Mutational analysis of a minibinder designed against THEM4

The target is acyl-coenzyme A thioesterase THEM4 from Bryobacterales.

Target sequence: MSASVGVELAGKQLHARPHSRCFVCGQDNPAGLKIAFRRMEGDGVAAAWTPETPWEGFRGIVHGGLVSTVLDEAMSKAVAASGNEALTAELRVRFRLPVRSKETFAIRGWIVRRNKRLIETEAVLTDLRGIEHSHAWGRFLSLLKAK

Starting binder sequence: DKLFDKLLKFLKKHGIIVYMNQSERFRERFAKKVLKKAKGLSAKELVKLIVKEFIKMVKEEIKKGLNKRKISQLLIFLKNGDIIKVSVKINQ

Predicted complex (target, then binder):
């Protein structure tokens, strides 16, 4: 049985512009999460996130809607990194394990397929051991005309 | 994950966050190997050590039939925002 090895340095950081008020990635939003996504070669985008207590729904547990917001942003960043300007049309999220505040998670988002204006995406939030806490599926509609 | 948690705390002090999709047994053995060699190393040296040990251990487990994952993955999140991705894929 053979194996192949790949070692990649991640691509350009997907910063919000200076002075952006984007809730997830904006530097100028004082209530913002300030999550910095990086482009991953061939795999979309990734970030590490340690949620703080203001984002809780139940004590010690991040609100499911906020987890959904973070996963939507990961997928949106993957779409943007591919050169597409698009808006979320559908979002489905599965919550398997609670996302606890003050714990560090890995977030990944990627494009699954494209069909004209429709861009299908997925994202996952896992702990650092690789255990999946939440999974998202998105459909994005491109603002550009299909060719 | 007693040793792996210690490793995570140690690496965080150097601006390094690691993620891997391996078993608890792998994570504990990996942490033991890295912690043994980590003393006195710079952040850059720690990253090199982590990558080298991960690849070595995954390849050894594949050879012995102990690792059946199609893709073994390590992500290293650095303080400057860079991410290093290591993938070991089993070819058919």

All structures and effects on binding described here are computed rather than measured, and reflect how a structure prediction model judges each interface.

The first step applies I90K to the starting binder, which serves as the current lead. Ile90, in the binder's third strand, packs against Met1 of the target. The predicted effect is neutral, and the mutation is not kept. Lys90 loses the Met1 contact and only grazes target Ser2, suggesting that packing on this end of the target contributes little.

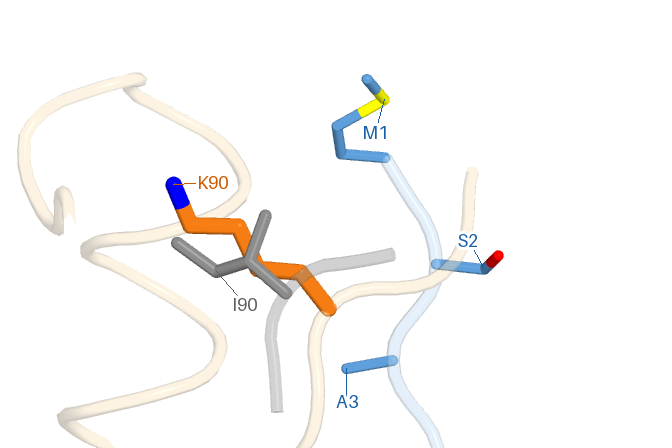
Close-up of I90K near target Met1, Ser2 and Ala3, with the old side chain in gray, the new one in orange and target residues in blue. Only one of the repeated predictions is pictured each time, with dashes for its possible hydrogen bonds; the text counts only contacts that most of the models share.

The next mutation, N91T, lies in the binder's tail, where Asn91 packs on target Ser2 and shares a backbone hydrogen bond with it. The modelled interface is about as good as before. Thr91 keeps that bond, adds further hydrogen bonding to Ser2 and packs on target Ser4. Such bonds may gain little at a chain end where water can compete for them. Asn91 is retained.

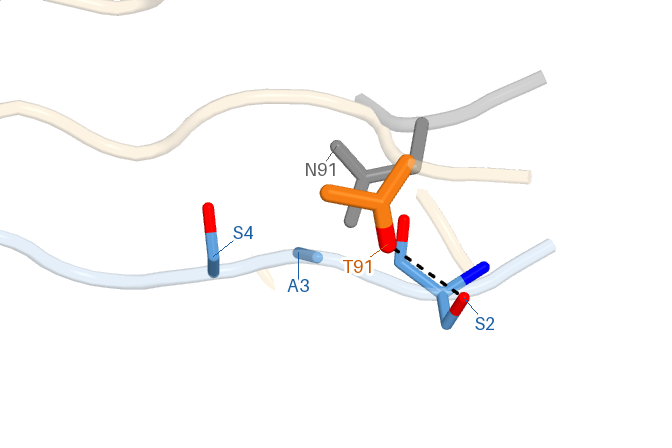
N91T with target Ser2, Ala3 and Ser4.

F77Y adds a hydroxyl to Phe77, a residue of the binder's second strand that rests on target Ala47, Ala48 and Ala106. The variant is expected to be a weaker binder and is dropped. The model cannot place it with confidence, so its contacts are unknown. One plausible explanation is that the nonpolar alanine patch offers the hydroxyl neither room nor a hydrogen-bonding partner.

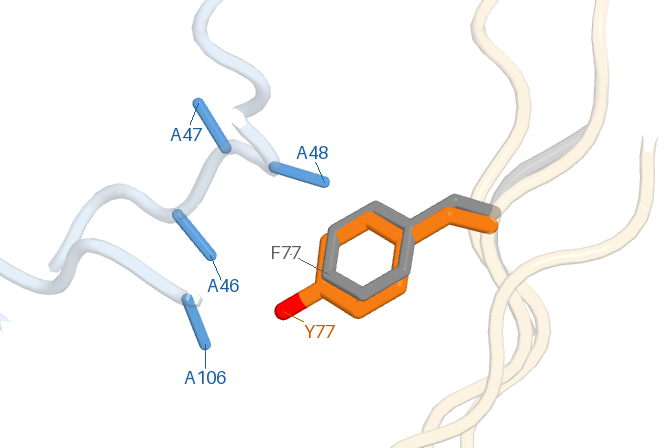
F77Y with target Ala46, Ala47, Ala48 and Ala106.

I90E returns to the binder isoleucine that packs on target Met1. The prediction shows no appreciable change, and the current lead stands. Glu90 makes only glancing contact with target Ser2 and Ala3. Since either charge is tolerated here, the position probably depends little on side-chain chemistry.

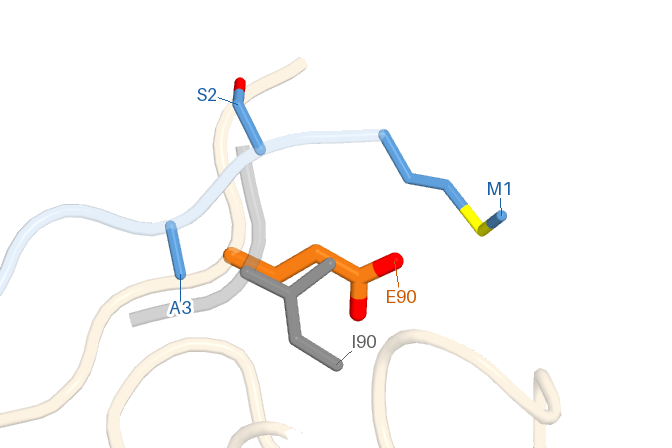
I90E with target Met1, Ser2 and Ala3.

In the binder's second strand, Q73E replaces a glutamine that only brushes target Arg108. The modelled interface improves greatly, and this variant becomes the current lead. Glu73 forms a salt bridge with Arg108, and binder Leu75 now packs against the same arginine. Exchanging an amide for a carboxylate of nearly identical shape likely supplies the countercharge that Arg108 lacked. The gain comes even though binder Lys85 now lies close to that arginine's positive charge.

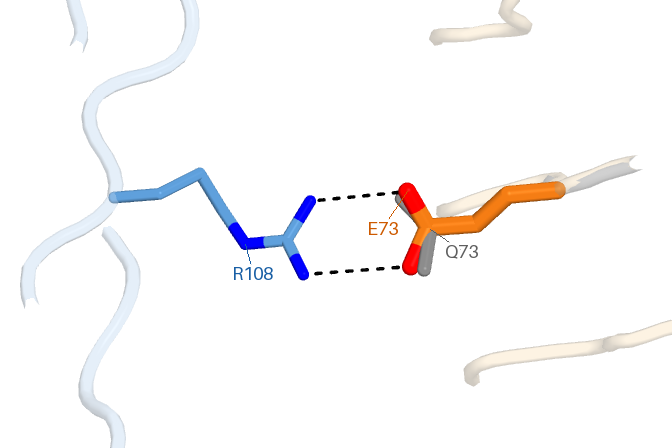
Q73E with target Arg108.

N21P alters the loop after the binder's first strand, where Asn21 lightly touches target Arg129 and Gly130. The variant comes out ahead in the prediction and becomes the current lead, carrying Glu73 with it. Pro21 makes only faint contact with target Leu128, Arg129 and Gly130. Elsewhere, binder Lys12 gains a hydrogen bond to target Thr104, while the backbone bond between binder Met20 and Gly130 is lost, as is the bond from binder Arg27 to the Arg129 backbone. This trade does not clearly explain the gain. Proline restricts backbone rotation and may hold the loop in a favorable shape.

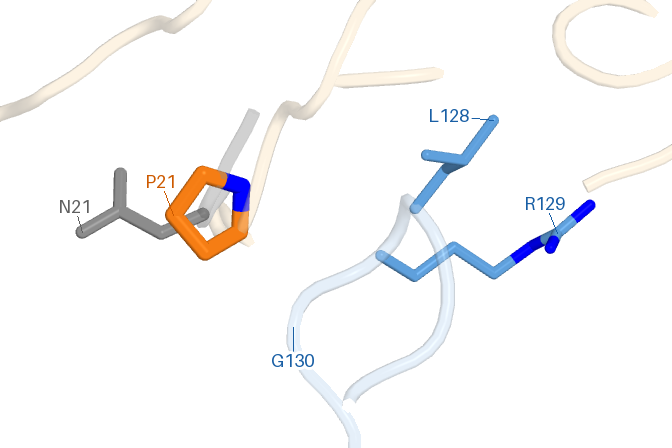
N21P with target Leu128, Arg129 and Gly130.

The following step, Y19S, concerns the binder's first strand, where Tyr19 lies across target Ala106, Leu128 and Gly130. The mutation is predicted to destabilize the complex and is discarded. Ser19 still packs on Leu128 but no longer on Ala106 or Gly130. The aromatic ring probably covers a largely nonpolar surface that a small polar side chain cannot span.

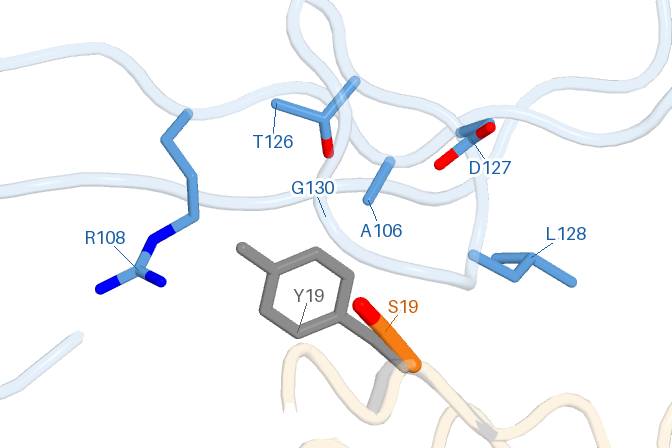
Y19S with target residues including Ala106, Leu128 and Gly130.

S87V falls in the binder's third strand, at a serine whose backbone is hydrogen bonded to that of target Gly6. The predicted effect is negligible, so Ser87 stays. Valine preserves the bond, as expected for strand pairing made through the main chain, and its usual preference for strands brings no evident benefit.

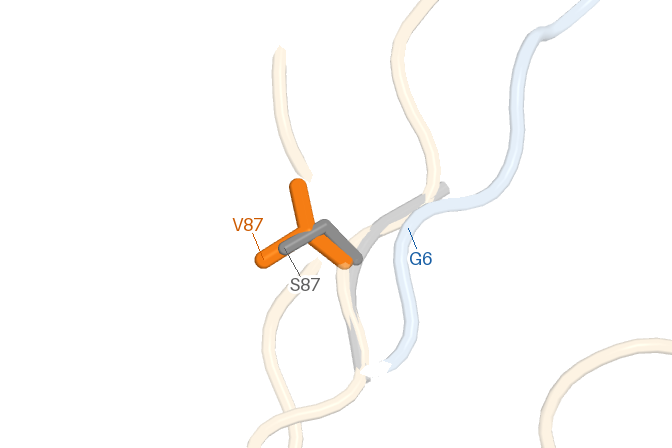
S87V with target Gly6.

K59E reverses the charge of Lys59, which sits in the binder's third helix and just reaches target Val5. The variant finishes level with the current lead in the prediction and is not adopted. Glu59 is equally marginal to Val5, and the position appears to have no charged partner on the target.

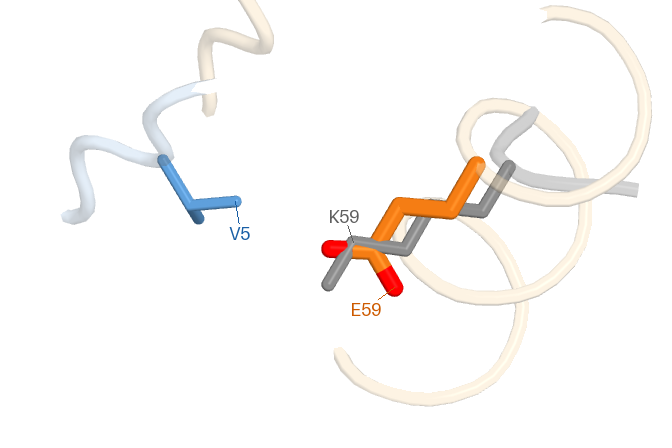
K59E with target Val5.

In the binder's first helix, L8F changes a leucine that packs against target Leu128. The predicted effect is negative, and Leu8 is kept. Phe8 maintains the Leu128 contact and also reaches target Thr104, so the contacts alone do not account for the decline. The larger, rigid ring may fit poorly beside binder Ile17, which packs on the same target residues.

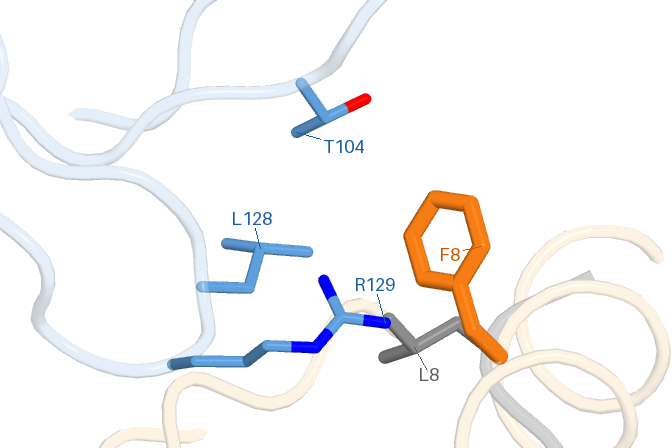
L8F with target Thr104, Leu128 and Arg129.

D5E lengthens Asp5, a residue of the same binder helix that forms a salt bridge with target Arg129. The modelled interface neither improves nor deteriorates, and the current lead is unchanged. Glu5 loses the salt bridge and scarcely meets the arginine. Binder Asp1 also pairs with Arg129, which may make the bridge from position 5 dispensable.

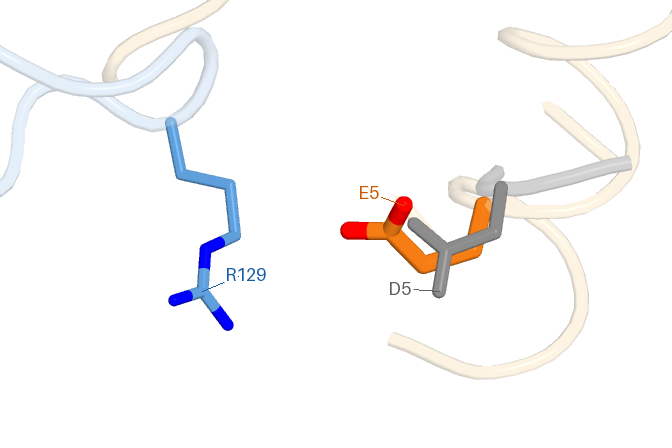
D5E with target Arg129.

S87Q revisits the binder serine that pairs with the backbone of target Gly6. Predicted binding is essentially the same, and the mutation is set aside. Gln87 keeps the backbone bond and adds no contact. With serine, valine and glutamine all performing alike, the main chain seems to do the work here.

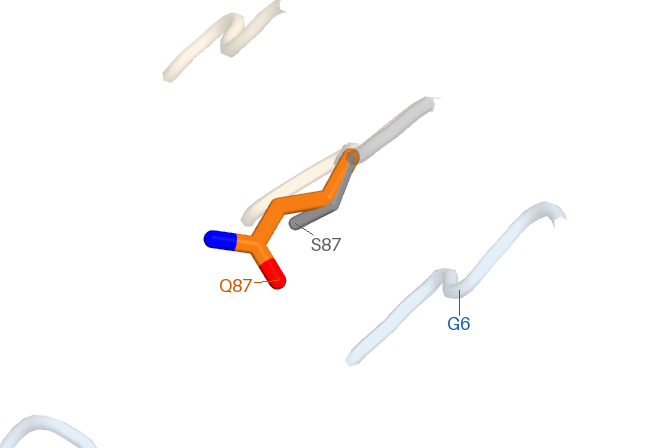
S87Q with target Gly6.

N91S shortens binder Asn91, which in the current lead has a backbone bond to target Ser2, further hydrogen bonds to Ser2 and Ser4, and packing against Ser2 and Ala3. The predicted effect is again neutral, and Asn91 remains. Ser91 keeps only the backbone bond and packing with Ser2. Taken with N91T, this suggests that side-chain hydrogen bonds in the tail matter little.

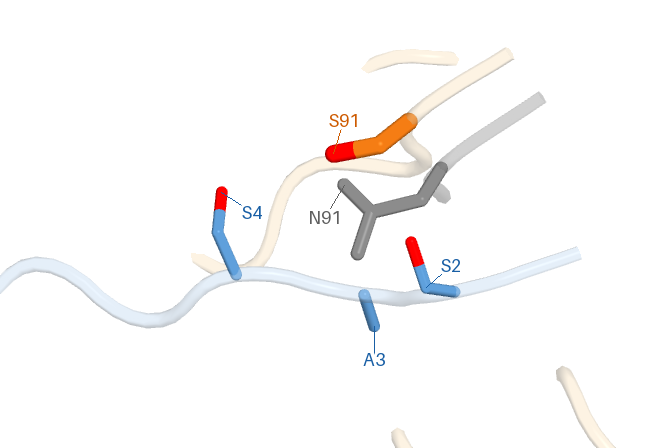
N91S with target Ser2, Ala3 and Ser4.

Y19D substitutes an acid for the binder tyrosine that covers target Ala106, Leu128 and Gly130. The variant is expected to be a much weaker binder and is not carried forward. Asp19 packs on Ala106 and Leu128 but loses Gly130, and binder Arg27 regains its hydrogen bond to the backbone of target Arg129. Like serine, aspartate lacks the broad ring. It also presses a charge against nonpolar residues, and the cost of shedding its bound water may explain the larger loss.

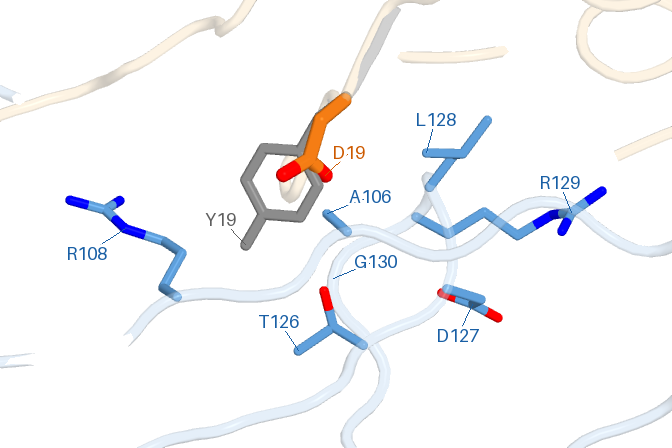
Y19D with target residues including Ala106, Leu128 and Gly130.

V88Y enlarges Val88, which packs on target Val5 from the binder's third strand. The prediction places the variant on a par with the current lead, which is retained. Tyr88 still packs on Val5, but binder Ile62 and Ile90 lose their packing on target Met1, and binder Asn91 loses its packing on target Ser2. The ring seems to be accommodated at the expense of contacts that count for little, consistent with the results at position 90.

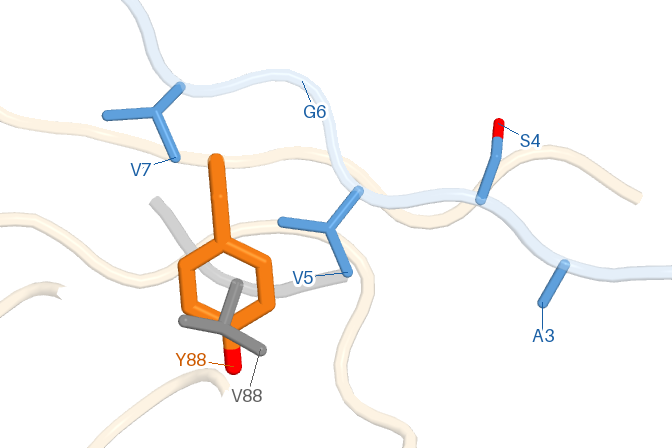
V88Y with target residues Ala3 to Val7, including Val5.

Q22S shortens Gln22, a binder loop residue in slight contact with target Arg129. The complex is predicted to be about as stable as before, and the mutation is not kept. Ser22 remains at the fringe of Arg129, which likely explains the indifference. A backbone hydrogen bond from binder Asn80 to target Arg38 disappears without apparent cost.

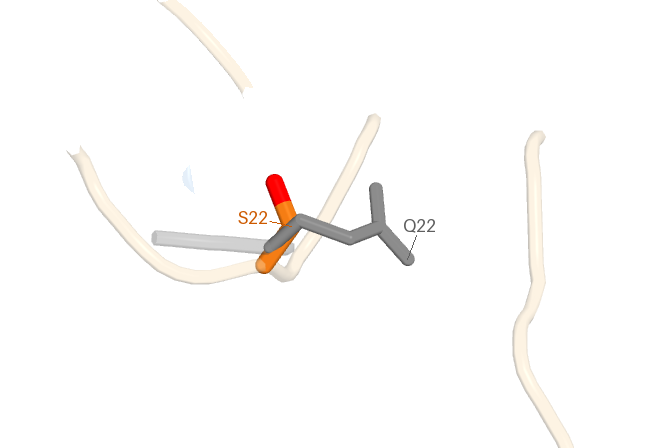
Close-up of Q22S, with no target residue near enough to be drawn.

The best design overall carries Q73E and N21P. It comes out far ahead of the starting binder in the prediction, and its interface is modelled with confidence.

Final binder sequence: DKLFDKLLKFLKKHGIIVYMPQSERFRERFAKKVLKKAKGLSAKELVKLIVKEFIKMVKEEIKKGLNKRKISELLIFLKNGDIIKVSVKINQ

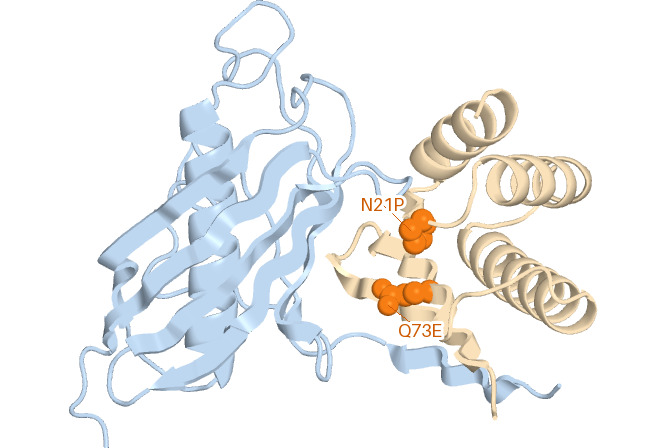
The final complex, with the target in pale blue, the binder in pale orange and the side chains that differ from the start as orange spheres.

For this target, the predictions favor an acidic partner for Arg108, supplied by binder Glu73, together with aromatic cover for the nonpolar surface nearby. Binder Phe77 suits target Ala47, Ala48 and Ala106, and binder Tyr19 suits target Ala106, Leu128 and Gly130. Leucine is preferred to phenylalanine at binder position 8, and proline to asparagine at position 21, possibly for its rigidity. The binder's third strand pairs with the backbone of target Ser4 to Ala10, and binder Asp82 forms a salt bridge with target Arg38, although the importance of these features is untested.

The predictions argue against a hydroxyl on the ring at binder position 77, a bulky ring at position 8, and a small polar or, especially, acidic residue at position 19. Binder positions 5, 22, 59, 87, 88, 90 and 91 accept the substitutions tried, with no predicted benefit from any of them.